A binder for this site on the RNI-like protein from Rotaria sp. Silwood2 faces a mixed chemical problem. The surface is largely helical, with acidic and basic side chains lying among hydrophobic ones, so a nanobody must cover the greasy patches while accommodating the charges beside them.

Target sequence: MDDQFNSTIHLIRGADDVSQLQACNNNEIDDEGVRLIAEALANNESIHTLKLNTNSITDMGAAYLAEILNENKTITVLELNSNKIQDKGIENLADIIIKNKTLKTLSLNNNPSVLGVALEKFVTVRHNKELKCLQIWGKHIGLIGAKYISLGLQENTTLTELDLTYCNIGEEGMKNIADALNYNKVNVRKLIE

Starting nanobody: EVKLVESGGGLVQPGGSLRLSCAASGSTFIIVLMGWYRQTPGKQRDLVADIFYDGETFYGDSVKGRFTISRDNTKNTVYLQMNSLKPEDTAVYYCYGVDSLASEYWGQGTQVTVSS

Predicted structure:
């Protein structure tokens, strides 16, 4: 299993035994590269972790990944930290939160800031029974975003890690999150800015 | 002040249909999400369906395929078409809305009873 995972994942995780594929973690994967990866994943049943950190993926690449994850039932970890994903891409990935029943970890740390608009989709966390970890560190969430996330959390009982570090949610936003977590009794680790 | 008013509840036989509606008034902000919860006495409330301003919908597992949610953004009104009703659908159905400032609003509820 682990060996099979490693042999399949090298192309996608980038660079371990195939260090010439620096694209996975080194600013070499753009949206077209993601499209090709998504097509390869369509029938893949062995890859569980997809790490595409520190690339040049935009909203279009995020949309390709969201589309494939509607069909894929084996990937449990998706990392897209330090890319160029904005509001529309986050919205597309948030739709996965409700529809995908296998993803456990979604990490979107350090992508461009957004103010409020696409964040209402995070209310859909209330529908998801599988996601354990959501990391959106470094995104400008604000008070309104924190309130949307709170509404999602009130009805969610499965999320155990939420990273909102450097999200500018303020004292009132923190209170909203804390109140929701007391209601749903989820152990959430949060880093405060 | 925002008010949500439900209508369309009532008594229906198993296999029958009902259409609920809920109109929001008094809002100066876009209501970005509207939806329905239901509650049977002694149980926790159950998410029935949501619909966003852009038309995207979500359904609870117990009603998927039987219920259809829709909205008219010009009237701030959400509709729930309930088909193939079962006795277990018997509950008070509460309309809710979330505005663009993430404020949440609830209606008073309307009774739906499915029995022969």
């Amino acid at each position: 299993m682990d060996d099979q995972f490693n042999s399949t994942i090298h192309l996608i995780r980038g660079a371990d035994d195939v260090s010439q594929l620096q694209a996975c973690n080194n600013n070499e994967i753009d949206d077209e590269g993601v499209r090709l990866i998504a097509e390869a994943l369509a029938n893949n049943e062995s890859i569980h972790t997809l790490k595409l950190n520190t690339n040049s993926i935009t909203d279009m690449g995020a949309a390709y990944l969201a589309e494939i994850l509607n069909e894929n039932k084996t990937i449990t970890v998706l990392e897209l930290n330090s890319n160029k994903i904005q509001d529309k891409g986050i919205e597309n990935l948030a739709d996965i939160i409700i529809k995908n029943k296998t993803l456990k970890t979604l990490s979107l740390n350090n992508n461009p800031s957004v103010l409020g608009v696409a964040l209402e989709k995070f209310v859909t966390v209330r529908h998801n029974k599988e996601l354990k970890c959501l990391q959106i560190w470094g995104k400008h969430i604000g008070l309104i975003g924190a309130k949307y996330i709170s509404l999602g959390l009130q009805e969610n009982t499965t999320l155990t890690e939420l990273d909102l570090t450097y999200c500018n949610i303020g004292e009132e936003g923190m209170k909203n999150i804390a109140d929701a977590l007391n209601y749903n009794k989820v152990n959430v680790r949060k880093l405060i800015e | 002040e925002v008010k949500l008013v439900e209508s369309g509840g009532g008594l229906v036989q198993p296999g029958g249909s009902l259409r609920l509606s809920c109109a929001a008034s008094g809002s100066t902000f876009i209501i970005v999400l509207m939806g329905w919860y239901r509650q049977t006495p002694g149980k926790q409330r159950d998410l029935v369906a949501d619909i966003f301003y852009d038309g995207e919908t979500f359904y609870g597992d117990s009603v998927k395929g039987r219920f259809t949610i829709s909205r008219d953004n010009t009237k701030n009104t959400v509709y729930l078409q309930m088909n193939s009703l079962k006795p277990e659908d018997t509950a008070v159905y509460y309309c809710y809305g979330v505005d663009s400032l993430a404020s949440e609003y609830w209606g008073q509820g309307t009774q739906v009873t499915v029995s022969s």

All structures and outcomes here are computed predictions, with no experimental check. Residues are numbered sequentially along each chain, without an antibody numbering scheme. Each design is made from, and compared with, the best design so far.

Q: If V32R/L101Q goes into the binder, is the complex predicted to be more or less stable?

A: More stable, and both swaps stay. In CDR1, Val32 only rests against the target's Glu120, whereas Arg32 adds a salt bridge to it. In CDR3, Gln101 trades leucine's contact with target Ile144 for a backbone hydrogen bond to Lys147. The charge pairing plausibly helps, though either swap could be responsible.

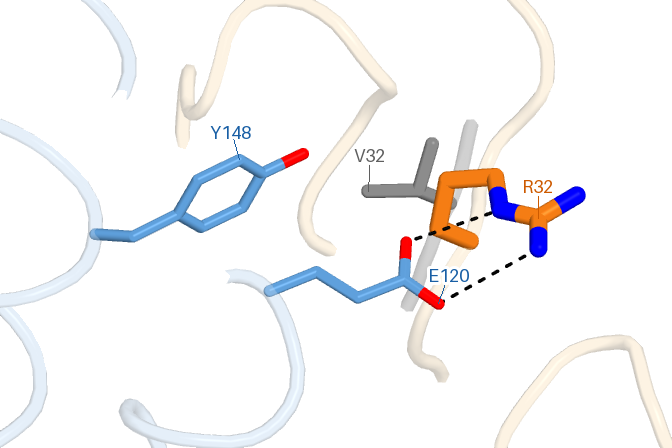
V32R near Glu120 and Tyr148, with the old side chain gray, the new one orange and target residues blue. Throughout, dashed lines are the polar contacts of just the one model drawn; a bond that most other predictions lack is treated as absent in the text.

Q: Is E56D/A102L modelled as a stronger or a weaker binder?

A: A far weaker one. Beforehand, Glu56 in CDR2 pairs with the target's Lys99 and Lys121, and Ala102 in CDR3 lies against Lys147 and Tyr148. Shortening the acid could cost reach, and leucine could crowd its neighbours, but the variant has no reliable binding arrangement to inspect.

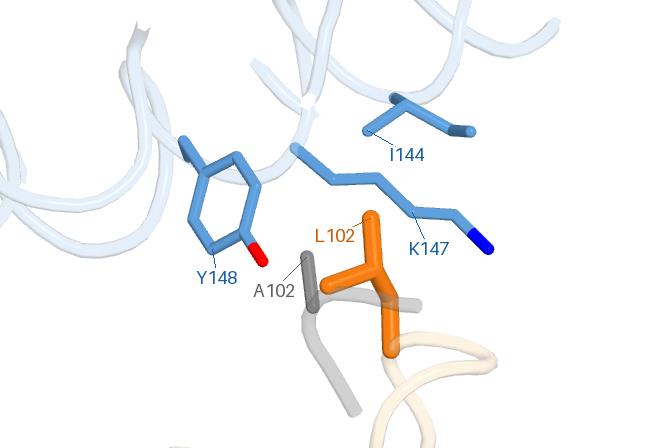
A102L beside target Ile144, Lys147 and Tyr148.

Q: Is F52Y expected to bind more or less avidly?

A: Much less avidly. Phe52 in CDR2 nestles against the target's Glu120, Lys121 and Thr124, while the tyrosine version cannot be placed with confidence. The only addition is a hydroxyl, which suggests a snug spot with little room for a polar tip.

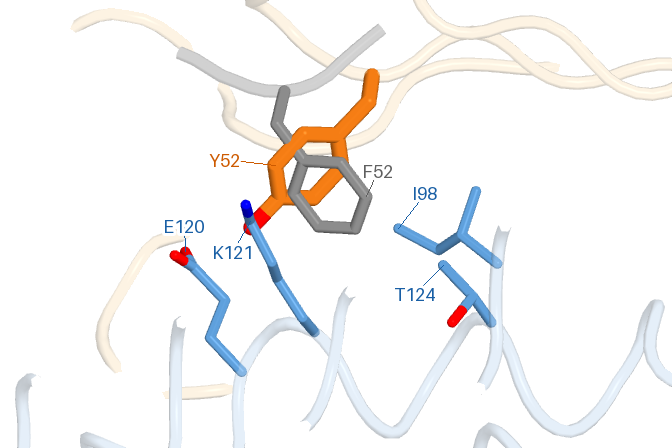
F52Y among target Ile98, Glu120, Lys121 and Thr124.

Q: Does F58L raise or lower the predicted stability of the complex?

A: It raises it, and Leu58 is kept. Phe58 in CDR2 touches the target's His127, and leucine reaches both His127 and Thr124. A smaller, branched hydrophobe apparently settles against this helix better than a flat ring.

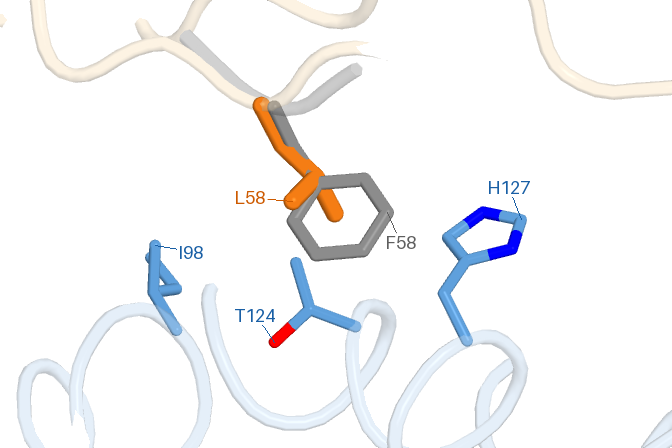
F58L with target Ile98, Thr124 and His127.

Q: Is D54L/S100G predicted to be a stronger or a weaker binder?

A: A far weaker one. Asp54 in CDR2 forms a salt bridge with target Lys121, and leucine finds no lasting partner. In CDR3, Ser100 only grazes the target, while glycine makes a backbone hydrogen bond to Tyr148. The missing charge pair is a likely cost, and glycine may also loosen the loop.

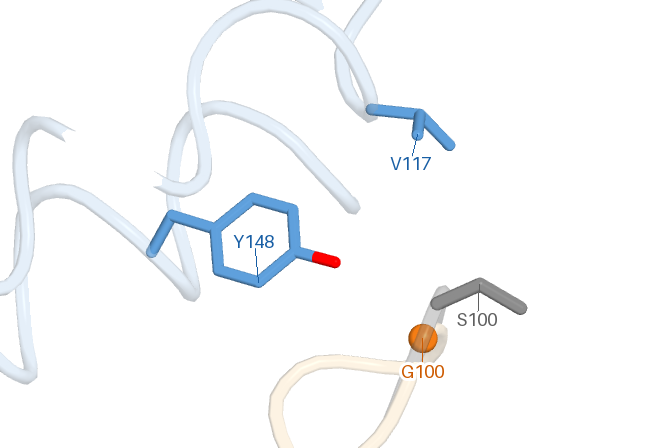
S100G near target Val117 and Tyr148.

Q: Should we expect E56S/T57I to bind more or less avidly?

A: More avidly, in the model, and both swaps carry forward. Glu56 pairs with target Lys99 but also sits near the like-charged Asp95. Neutral Ser56 hydrogen-bonds to Lys121 instead. Position 57 in CDR2 merely brushes target Ile98 before and after, and the binder's Tyr37 loses a hydrogen bond to Arg126. Relief of repulsion may explain the gain, though neither swap is isolated.

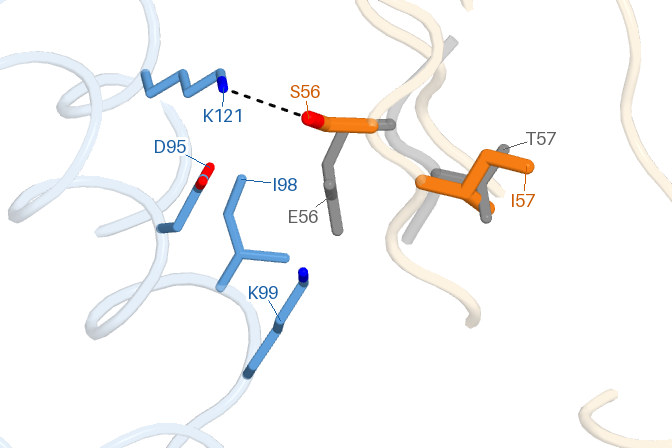
E56S/T57I facing target Asp95, Ile98, Lys99 and Lys121.

Q: With R32N/D99I, is the modelled complex more or less stable?

A: Less stable. Asn32 hydrogen-bonds to the target's Glu120 and Tyr148 but gives up arginine's salt bridge and its contact with Val117. In CDR3, Ile99 keeps aspartate's backbone hydrogen bond to Tyr148. Neutral hydrogen bonds may be a poor substitute for the charge pair, although Ile99 could share the blame.

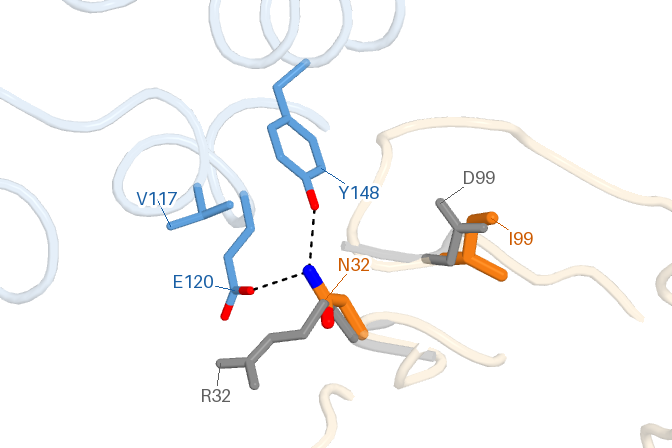
R32N/D99I with target Val117, Glu120 and Tyr148.

Q: Does D54L alone make a stronger or a weaker binder in the prediction?

A: A weaker one. The salt bridge to target Lys121 again disappears, and leucine offers no steady contact in return, so the acid seems to earn its place. The drop is milder than with S100G included, but the parent design has also changed since then.

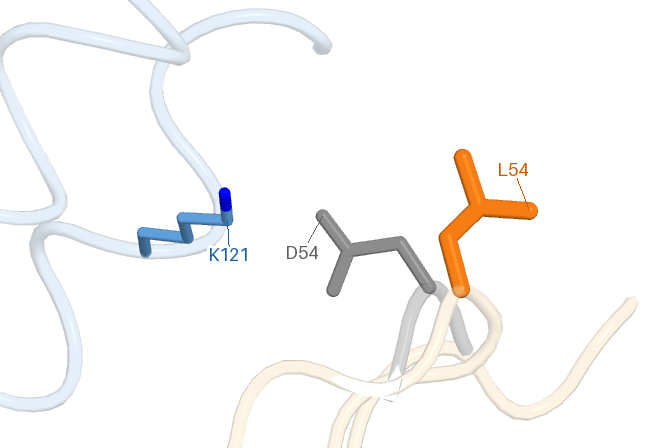
D54L opposite target Lys121.

Q: Is R32Y/D99I predicted to bind more or less avidly?

A: Far less avidly. Tyr32 leans on target Glu120 without a salt bridge, and Ile99 retains the backbone bond to Tyr148. Since R32N/D99I differs only at position 32, tyrosine fares worse there than asparagine, perhaps because it is bulky and lacks asparagine's hydrogen bonds.

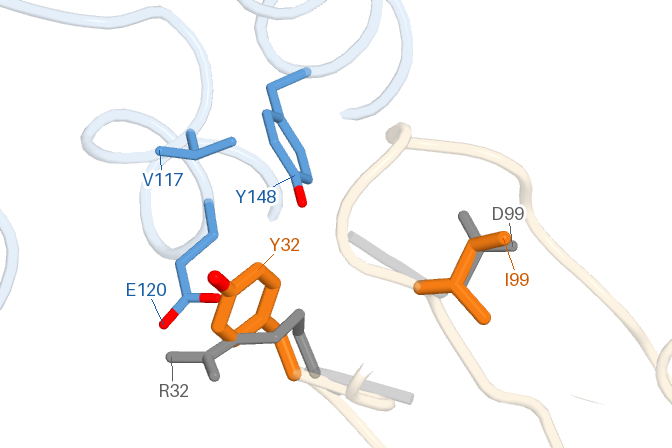
R32Y/D99I with target Val117, Glu120 and Tyr148.

Q: Would R32K/F52W make the computed complex more or less stable?

A: Much less stable. Lys32 preserves the salt bridge to target Glu120 but loses arginine's packing. Trp52 exchanges contact with Ile98 for Val123, and the binder's Leu58 parts from Thr124. An oversized ring would fit the result with Tyr52, though lysine may contribute too.

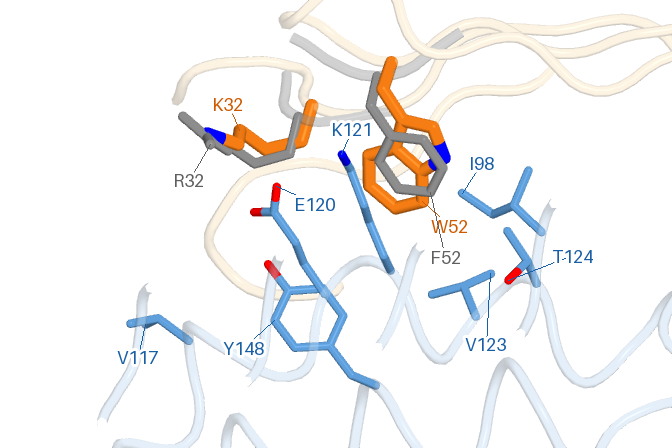
R32K/F52W amid target Ile98, Val117, Glu120, Lys121, Val123, Thr124 and Tyr148.

Q: Which describes S56I in the model, a stronger or a weaker binder?

A: Neither; predicted binding is about equal, and Ser56 stays. Isoleucine replaces the hydrogen bond to target Lys121 with packing against Ile98 and Lys121. The two kinds of contact seem interchangeable here.

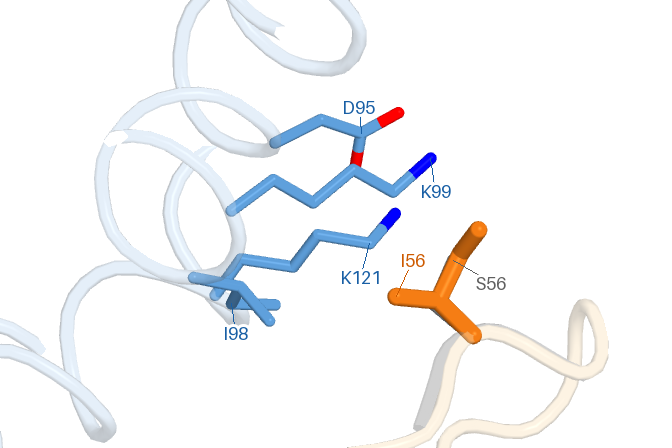
S56I facing target Asp95, Ile98, Lys99 and Lys121.

Q: Is Y96K/S100E expected to bind more or less avidly?

A: About equally avidly, so neither swap is adopted. Tyr96 in CDR3 hydrogen-bonds to target Arg126, whereas lysine puts a positive charge next to it. Glu100, like serine, only skims Val117, Ile144 and Tyr148. The binder's Phe52 gains contact with Val123, but the contacts do not clearly explain why the repulsion is tolerated.

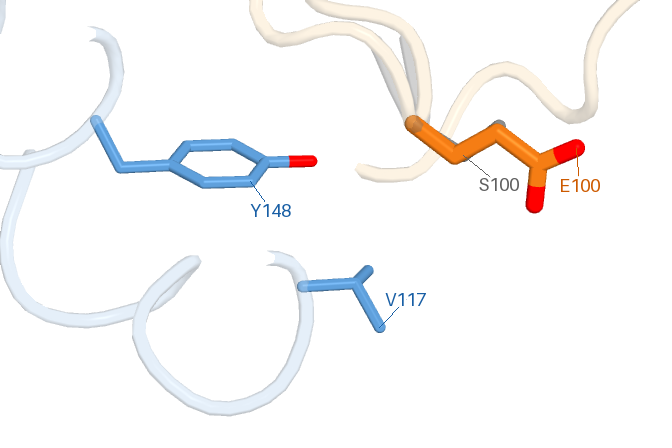
S100E near target Val117 and Tyr148.

Q: If F52G/D54E goes in, does predicted stability rise or fall?

A: It falls sharply. Glycine gives up all of Phe52's packing. Glu54 loses aspartate's bridge to target Lys121 and sits near the like-charged Glu91. Hydrogen bonds from the binder's Ser56 and Tyr96 vanish too, suggesting that the pair unsettles the wider interface.

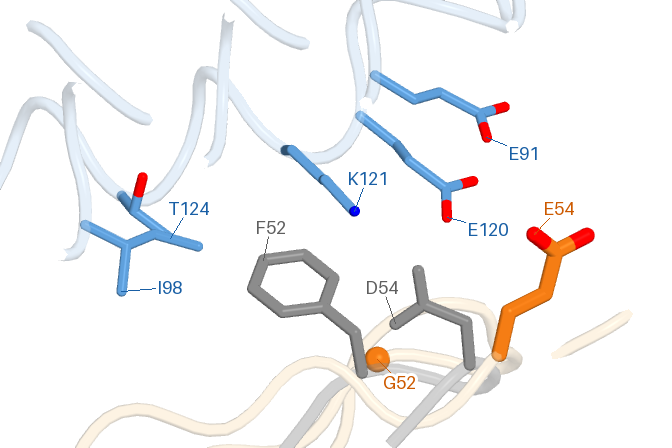
F52G/D54E with target Glu91, Ile98, Glu120, Lys121 and Thr124.

Q: Is L33W/A102I modelled as a stronger or a weaker binder?

A: A far weaker one. Leu33 in CDR1 hardly reaches target Val123, while tryptophan presses on Val123, Arg126 and Leu151. Ile102 adds Ile144 and Leu151 to alanine's partners. However, the binder's Asp99 loses its backbone bond to Tyr148, and Phe52 shifts from Ile98 to Val123. The added bulk may displace better interactions.

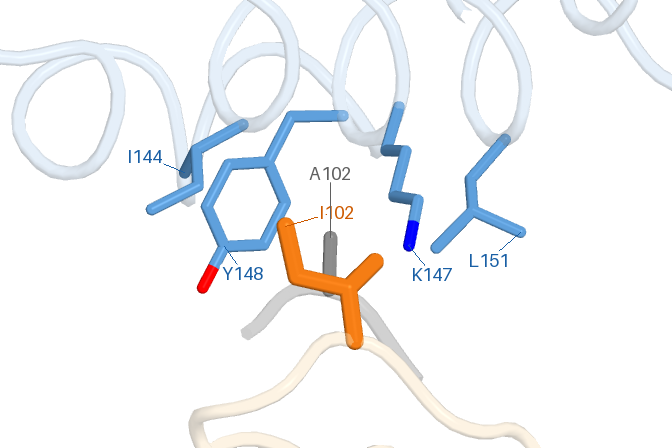
A102I beside target Ile144, Lys147, Tyr148 and Leu151.

Q: Does the model have L33Q/Y96A binding more or less avidly?

A: Less avidly. Gln33 grazes target Val123 just as leucine does, Ala96 loses the hydrogen bond to Arg126, and the binder's Leu58 slips off Ile98. Lys96 lacks that bond too without an overall penalty, so lost bulk at 96 or new polarity at 33 may matter more.

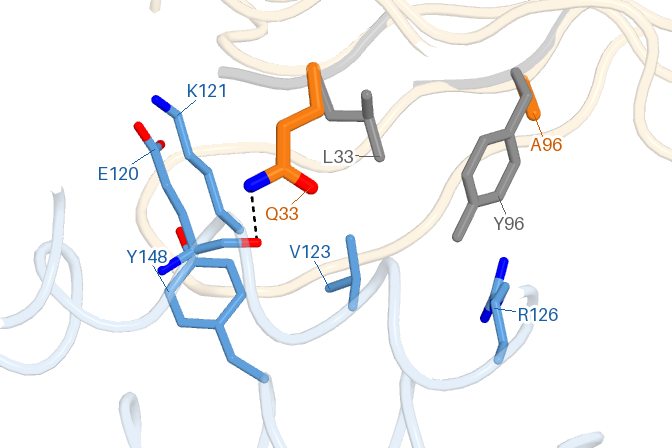
L33Q/Y96A near target Glu120, Lys121, Val123, Arg126 and Tyr148.

Q: With S56K/A102P, is the complex predicted to be more or less stable?

A: Less stable. Lys56 swaps serine's hydrogen bond for a salt bridge to target Asp95, but lies against the positive Lys121. Pro102 adds contact with Leu151, while the binder's Asp99 loses its backbone bond and Phe52 leaves Ile98. Proline may distort CDR3, though the two effects cannot be separated.

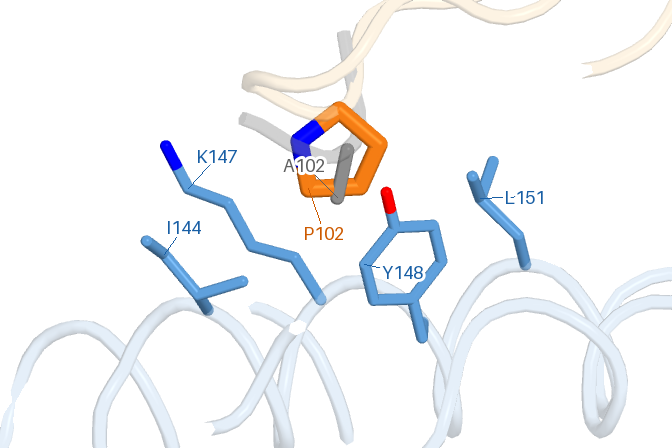
A102P beside target Ile144, Lys147, Tyr148 and Leu151.

The best design overall carries V32R/E56S/T57I/F58L/L101Q. It is predicted to bind far better than the starting nanobody, with a confidently modelled interface.

Final nanobody: EVKLVESGGGLVQPGGSLRLSCAASGSTFIIRLMGWYRQTPGKQRDLVADIFYDGSILYGDSVKGRFTISRDNTKNTVYLQMNSLKPEDTAVYYCYGVDSQASEYWGQGTQVTVSS

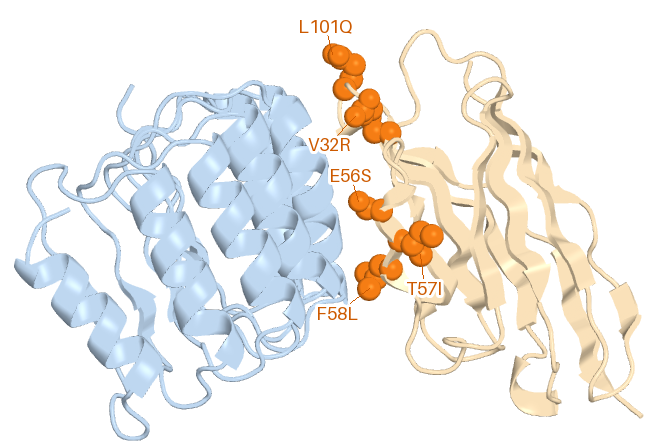
The final complex, with the target pale blue, the binder pale orange and the changed side chains as orange spheres.

The predictions favor a binder that answers the target's charges: arginine at 32 for Glu120 and aspartate at 54 for Lys121. At 56, between the target's Asp95 and its lysines, neutral serine and isoleucine do about equally well. For packing along target Ile98, Thr124 and His127, they favor phenylalanine at 52 and leucine at 58.

The binder's framework Tyr37 and Leu47 also meet His127. In CDR3, Val98 covers target Tyr148 and Leu151, Asp99 makes a backbone hydrogen bond to Tyr148, Ala102 fits against Lys147 and Tyr148, and Tyr96 and Glu104 engage Arg126.

The clearest changes to avoid are tyrosine at 52 and leucine at 54, each unfavorable on its own. Evidence from paired swaps also cautions against removing the charge at 32, resizing the side chain at 52, or adding bulk at 33 or 102.